# Side-chain replacements in a minibinder against a PadR-family regulator

The target is a bacterial transcription regulator PadR N-terminal domain-containing protein, possibly represented here by a single domain. Its binding site is largely helical, with a nonpolar surface bordered by charged and polar side chains.

Target sequence: MTTGQIAREIHLAFWKVHILHHAEERPIYGQWLLEELRRHGFHVSPGTLYPLLARMSADGWLRAASRSKAPASPKARREFVLTARGARALTELRQQVDELHREVVREAKTKR

Starting minibinder, 68 residues: SDEILKAIESVIATAKRKGNKEIESFAKSLKKEYESEVKKNGGPLSSEESVKFYKLIFLLRVLLIMAQ

The two are predicted to dock like this:
């Protein structure tokens, strides 16, 4: 992996965790997610985020779904929901985020 | 105790257990880089210097979970 590829993969890793987190709470869609990630300080473009969502769906972490409460409603936007595989990954990923938090906090307290 | 070294070693062990040779190799190289930087520094890295390693450790953990 090149240095530039590594930096991009780190950003994608943070975004993937955020995407799965929000998909557990509700169906997600690109425009809302773009604004949500930007609010949390991520530098996100639509040209990066929308292909990422499509890729996560193709890889089985998400699946595409319509936002519709009425059977005859036209499809207004592409929504994504968490799959069983995605939910299992999220459980493991949360453990890793928690471990990273403990490591960073512990490092600050024990750097002697 | 050296939390960064422990975290890298944990990643190596997980990569071995999962049979992920690419991540195992990367994590071993990361360990060498970390040890070299600690030696050059003459002691533990600052919080700012450590962030690079925590980001890479997190990346490798995510890849091990999502790479199947």
């Amino acid at each position: 992996m090149t240095t530039g590829q590594i930096a991009r993969e780190i950003h994608l890793a943070f975004w993937k965790v955020h995407i799965l987190h929000h998909a557990e709470e509700r169906p997600i869609y690109g425009q809302w997610l773009l604004e949500e990630l930007r609010r949390h300080g991520f530098h996100v473009s639509p040209g990066t985020l929308y292909p990422l969502l499509a890729r996560m769906s193709a890889d089985g972490w998400l699946r595409a779904a319509s936002r519709s409460k009425a059977p005859a409603s036209p499809k207004a936007r592409r929504e994504f929901v968490l799959t069983a595989r995605g939910a299992r990954a999220l459980t493991e990923l949360r453990q890793q985020v928690d471990e990273l938090h403990r490591e960073v906090v512990r490092e600050a307290k024990t750097k002697r | 105790s050296d939390e960064i070294l422990k975290a890298i070693e944990s990643v190596i062990a997980t990569a071995k257990r999962k049979g992920n040779k690419e991540i195992e190799s990367f994590a071993k190289s990361l360990k060498k880089e970390y040890e070299s930087e600690v030696k050059k520094n003459g002691g533990p890295l600052s919080s700012e210097e450590s962030v690079k390693f925590y980001k890479l450790i997190f990346l490798l953990r995510v890849l091990l979970i999502m790479a199947q």

The binder meets the site mainly through its third helix. All structures and effects on binding are computed by a predictive model rather than measured. Each design is made from and compared with the baseline, the best sequence up to that point, and replacements always refer to the binder.

## 1. R61N

Binder Arg61, in helix 3, lies against target Gln96, hydrogen-bonds to it and forms a salt bridge with target Glu103. With asparagine in its place, predicted affinity is lower, and the baseline stands. No reliable bound structure emerges, but the short, neutral amide probably lacks both the reach and the charge these interactions need.

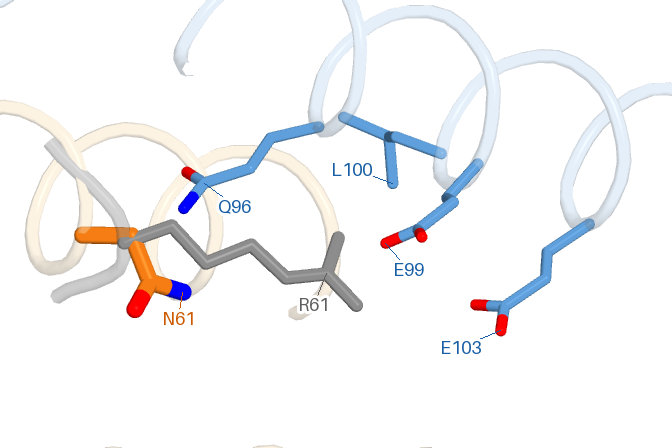
R61N beside target Gln96, Glu99, Leu100 and Glu103, with the old side chain gray, the new one orange and target residues blue. Here and below, any dashes link polar atoms that lie close in one sampled model; only those that persist from model to model count as bonds in the text.

## 2. S50R, Y54N and M66I

All three positions lie in helix 3. Ser50 has no consistent partner, Tyr54 rests on target Leu100, Glu103 and Val104 and hydrogen-bonds to the Glu103 backbone, and Met66 meets target Lys16, Trp61 and Leu93. This design is expected to be a weaker binder and is dropped. Its placement is uncertain. Losing the tyrosine ring plausibly costs packing, although the replacements cannot be judged separately.

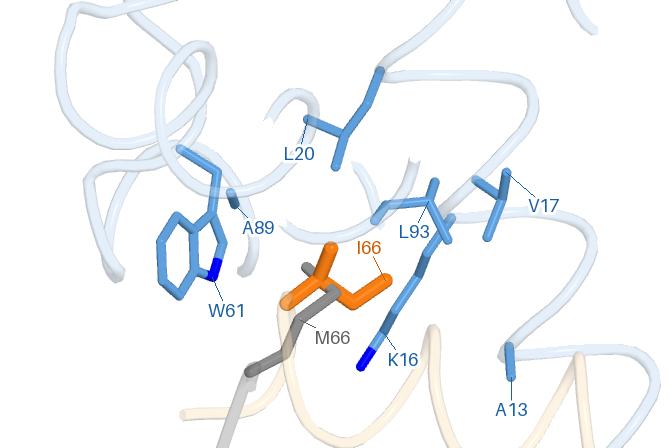
M66I among target residues including Lys16, Leu20, Trp61 and Leu93.

## 3. R61Y

Tyrosine now replaces the arginine that engages target Gln96 and Glu103. The replacement is predicted to diminish binding and is not kept. The complex is again poorly defined. Since neither a small nor a large neutral residue substitutes for arginine, its charge and flexible reach seem more relevant than bulk.

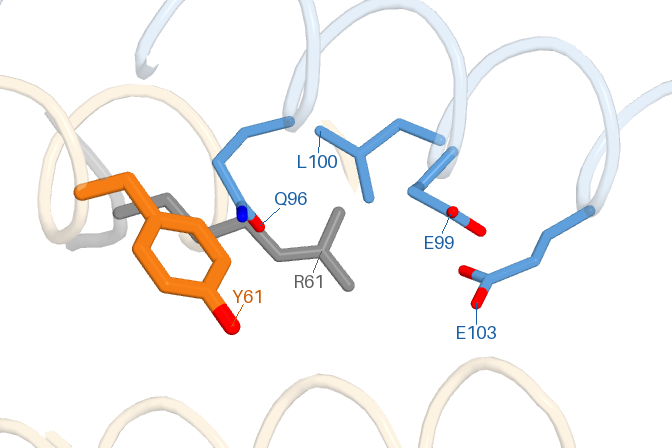
R61Y with target Gln96, Glu99, Leu100 and Glu103.

## 4. K55F

Binder Lys55, in helix 3, only grazes target Ile10. Phenylalanine here is predicted to boost binding greatly, and K55F enters the baseline. The ring settles against target Ile10, Phe14, Leu100 and Val104, while binder Phe26 loses its contact with target Ile6. The likely benefit is that a nonpolar side chain now faces a hydrophobic patch where a charge is costly to bury.

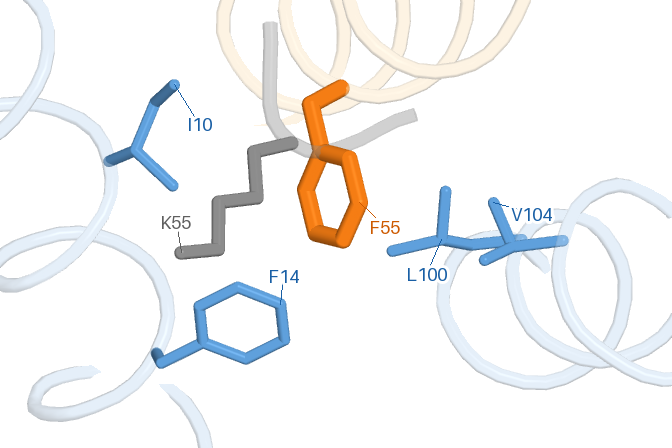
K55F with target Ile10, Phe14, Leu100 and Val104.

## 5. Y54W, L56T and A67W

In helix 3 of the baseline, Tyr54 lies against target Glu103 and Leu56 brushes target Ile6 and Ile10. Just past the helix, Ala67 makes marginal contact with target Trp61. Together the replacements are predicted to be severely damaging, and none is retained. No dependable binding geometry is available. Crowding by the tryptophans or threonine's low helix propensity could contribute.

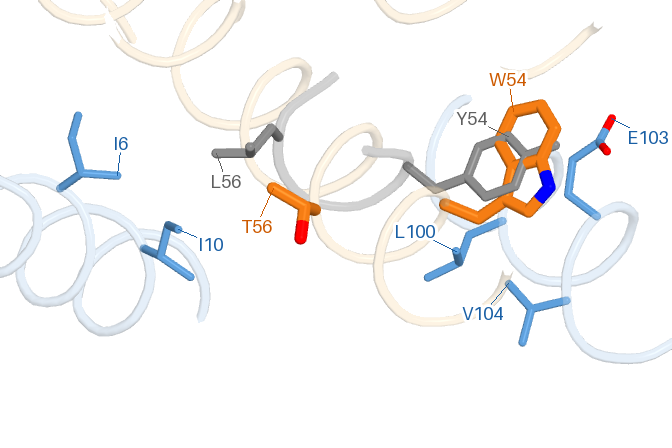
Y54W and L56T with target Ile6, Ile10, Leu100, Glu103 and Val104.

## 6. K18R

Binder Lys18, in helix 1, makes no persistent contact with the target. Predicted affinity is essentially unchanged with arginine, so the baseline keeps lysine. Arg18 also finds no partner, though binder Phe26 regains contact with target Ile6. An exchange that preserves charge away from the interface presumably has little to alter.

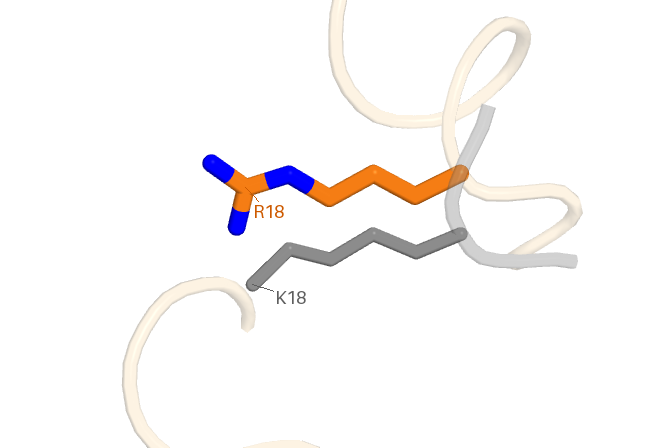
K18R, with no target residue close enough to be drawn.

## 7. S47W

Binder Ser47, early in helix 3, lightly touches target Ala108 and Lys111. The tryptophan design is expected to be a weaker binder and is set aside. Trp47 nevertheless lies against target Val104, Glu107, Ala108 and Lys111 and hydrogen-bonds to the backbone of target Glu103. These added contacts do not explain the result.

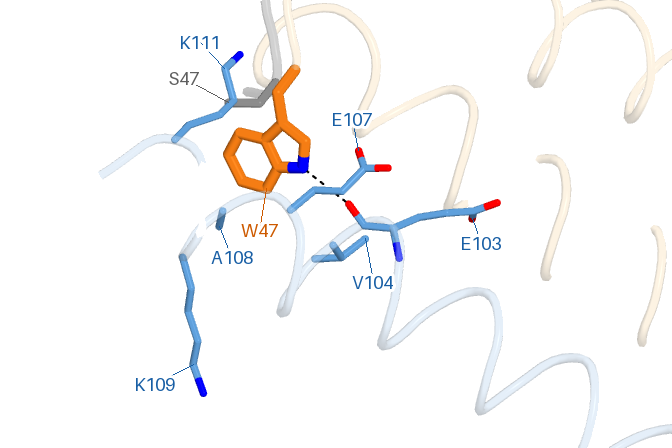
S47W with target residues including Glu103, Val104, Glu107, Ala108 and Lys111.

## 8. S47P, L59F and M66F

Along helix 3, Ser47 skims target Ala108 and Lys111, Leu59 contacts target Glu9 and Ile10, and Met66 contacts target Lys16, Trp61 and Leu93. The combination is predicted to be tolerated without a clear gain, and the baseline stays.

The binder shifts on the site. Pro47 grazes target Arg112, Phe59 meets target Ile10 and Phe14, and Phe66 spans target Ala13, Lys16, Val17, Leu20 and Trp61. Binder Leu63 picks up target Glu9, but Phe55 loses target Ile10 and Phe14, and Val62 loses target Ala13. The gains and losses may roughly cancel, with Phe59 taking over surface that Phe55 covers in the baseline.

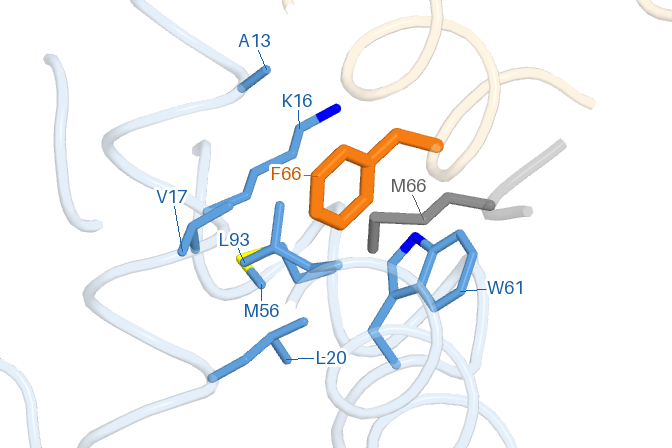
M66F with target residues including Ala13, Lys16, Val17, Leu20 and Trp61.

## 9. F55V

Binder Phe55 covers target Ile10, Phe14, Leu100 and Val104. With valine, predicted affinity is about the same, and phenylalanine remains in the baseline. Val55 retains only target Ile10, while binder Phe26 again reaches target Ile6. This suggests that the advantage of K55F owes more to exchanging lysine for a nonpolar residue than to the ring's wider contacts.

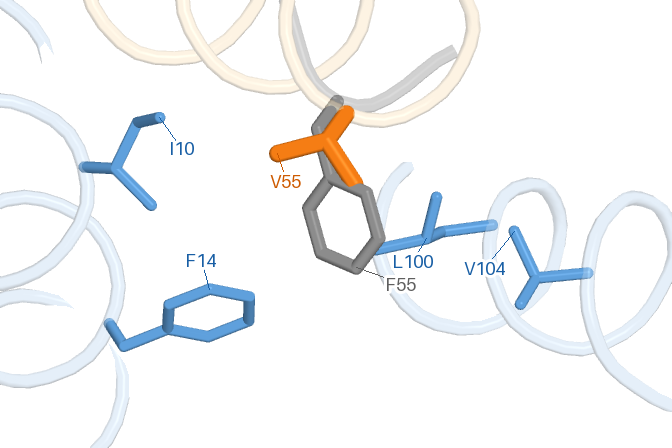
F55V with target Ile10, Phe14, Leu100 and Val104.

## 10. Q68N

The binder's C-terminal Gln68 makes glancing contact with target Trp61 and Arg85. Shortening it to asparagine is predicted to be neutral, and the replacement is not adopted. Asn68 just reaches target Arg85. Both amides probably contribute little in this peripheral arrangement.

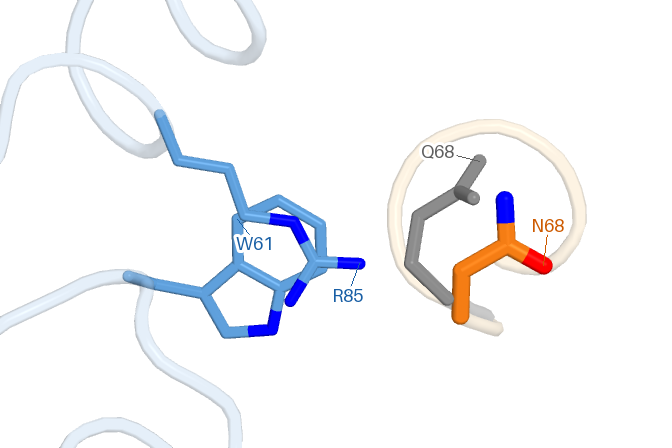
Q68N with target Trp61 and Arg85.

## 11. F58Y

Binder Phe58, midway along helix 3, sits among target Phe14, Gln96, Val97 and Leu100. Predicted affinity is far lower with tyrosine, so phenylalanine stays. The design cannot be placed reliably on the target. The only addition is a hydroxyl, which this mostly nonpolar pocket probably has neither the room nor a suitable hydrogen-bond partner to accept.

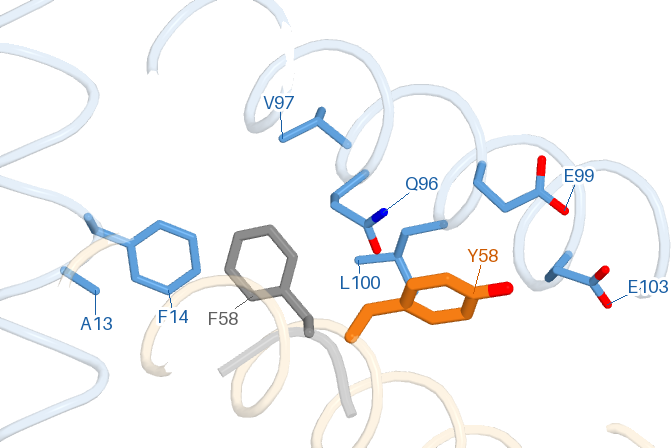
F58Y with target residues including Phe14, Gln96, Val97 and Leu100.

## 12. L45V, R61A and M66F

Leu45, in the loop before helix 3, has no stable target contact. Within the helix, Arg61 rests on and hydrogen-bonds to target Gln96, and Met66 touches target Lys16, Trp61 and Leu93. The design is expected to be a much weaker binder and is discarded. Its contacts are unresolved. R61A is a reasonable suspect, given designs 1 and 3 and the tolerated combination containing M66F in design 8, but it is not tested alone.

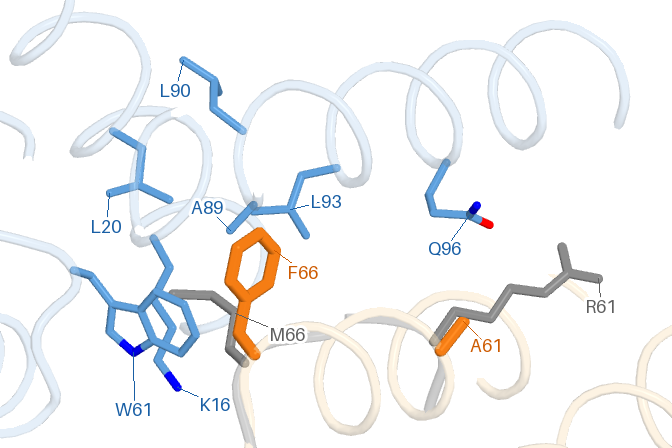
M66F and R61A, overlaid on the baseline's pose, with target residues including Lys16, Trp61, Leu93 and Gln96.

## 13. I65V

Binder Ile65, late in helix 3, rests against target Ala89, Glu92 and Leu93. Valine is predicted to be damaging, and isoleucine is retained. Val65 touches the same residues, so no lost partner accounts for the difference. Being one carbon smaller, it may fill the space less snugly.

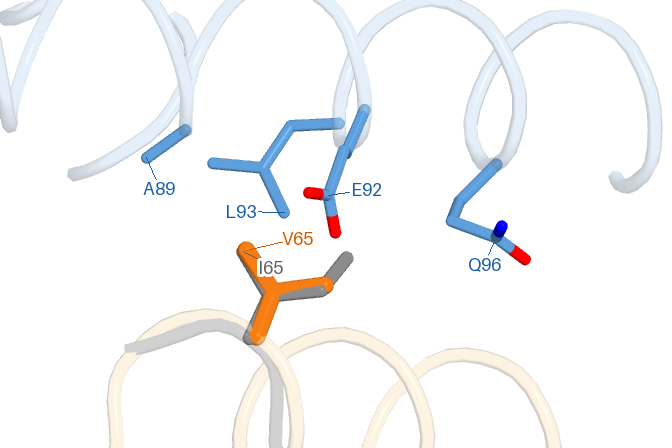
I65V with target Ala89, Glu92, Leu93 and Gln96.

## 14. A7K

Binder Ala7, in helix 1, has no regular contact with the target. Lysine is predicted to be highly advantageous, and A7K joins K55F in the baseline. Lys7 forms salt bridges with target Glu99 and Glu103. Binder Arg61 also pairs with target Glu99, and binder Phe26 returns to target Ile6. A long, positive side chain apparently lets helix 1 engage an acidic patch beyond alanine's reach.

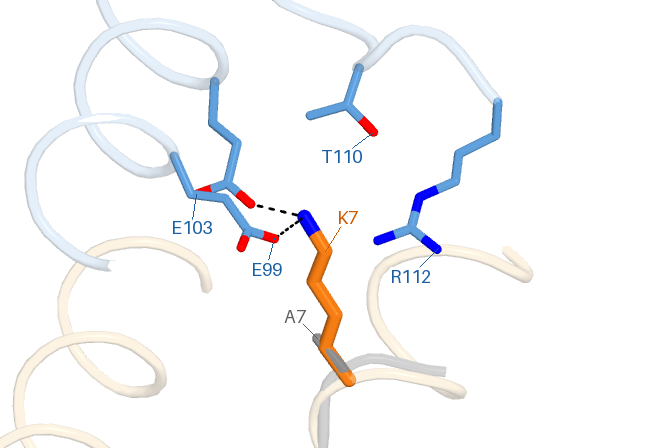
A7K with target Glu99, Glu103, Thr110 and Arg112.

## 15. K6S, P44S and K52M

Binder Lys6 in helix 1, Pro44 in a loop and Lys52 in helix 3 all lack lasting target contacts. Predicted affinity is higher, and all three replacements pass into the baseline. None of the new residues engages the target consistently. Elsewhere, binder Glu3 gains a salt bridge with target Arg106, and binder Ser47 hydrogen-bonds to the side chain and backbone of target Glu107. The effect is probably indirect, perhaps through loop geometry or charge distribution, and cannot be assigned to one replacement.

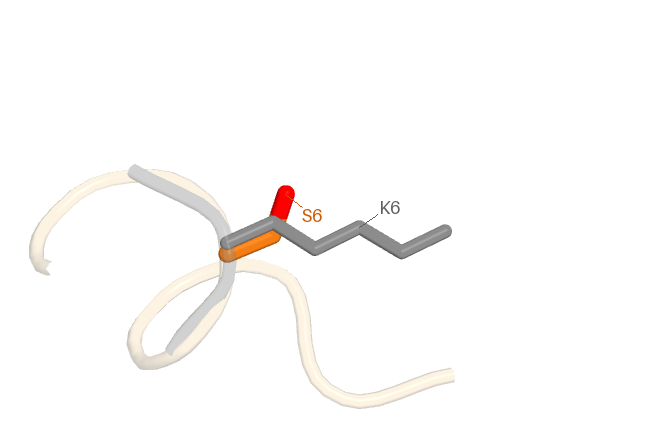
K6S, with no target residue near enough to be shown.

## 16. Y54N

In this baseline, Tyr54 of helix 3 lies against target Glu103 and Glu107 and hydrogen-bonds to target Arg106. Asparagine is predicted to diminish binding sharply and is not carried forward. No trustworthy complex results, but asparagine is probably too short to reproduce the ring's packing or the hydroxyl's hydrogen bond. This supports a role for Y54N in design 2, although the background differs.

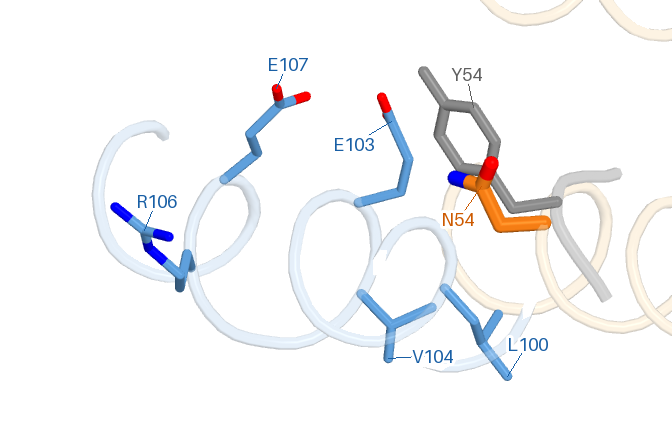
Y54N with target Leu100, Glu103, Val104, Arg106 and Glu107.

## The final design

Design 15 is the best overall. It carries K6S, A7K, P44S, K52M and K55F, has a confidently modelled interface, and is expected to be a much stronger binder than the starting sequence.

Final sequence: SDEILSKIESVIATAKRKGNKEIESFAKSLKKEYESEVKKNGGSLSSEESVMFYFLIFLLRVLLIMAQ

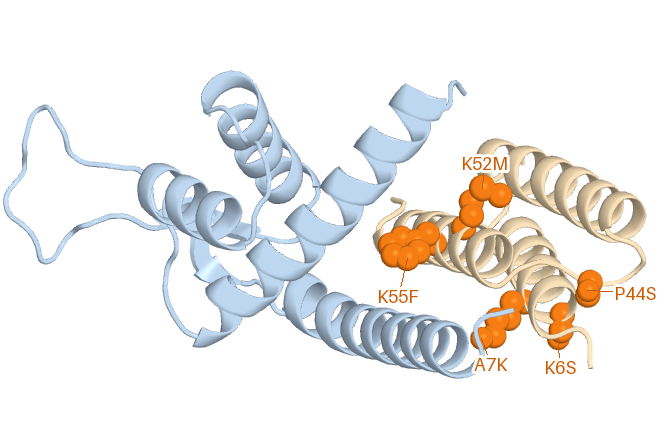
The whole final complex, with the target pale blue, the binder pale orange and side chains that differ from the start as orange spheres.

## What the target wants from a binder

The predictions favor a helix with a closely fitted nonpolar face. At binder position 58 they prefer phenylalanine, against target Phe14, Val97 and Leu100. Position 55 calls for a hydrophobic residue near target Ile10, with phenylalanine and valine scoring alike, while position 65 prefers isoleucine against target Ala89, Glu92 and Leu93. Binder Leu59, Val62 and Met66 complete this face, although none is varied alone.

Around that core, the predictions favor long, positive side chains: binder Lys7 facing target Glu99 and Glu103, and binder Arg61 facing target Gln96 and Glu99. Binder Tyr54 suits the neighboring surface, combining packing with a hydrogen bond to target Arg106. In the final model, polar contacts also secure the ends, from binder Ser47 and Ser50 to target Arg112 and from binder Gln68 to target Asp59, though their individual value is not established.

On the binder, the predictions argue against lysine at 55, a ring hydroxyl at 58, neutral replacements at 61, asparagine at 54, valine at 65 and tryptophan at 47. Matching the local polarity, charge and shape appears to be a better guide to predicted affinity than simply adding contact surface.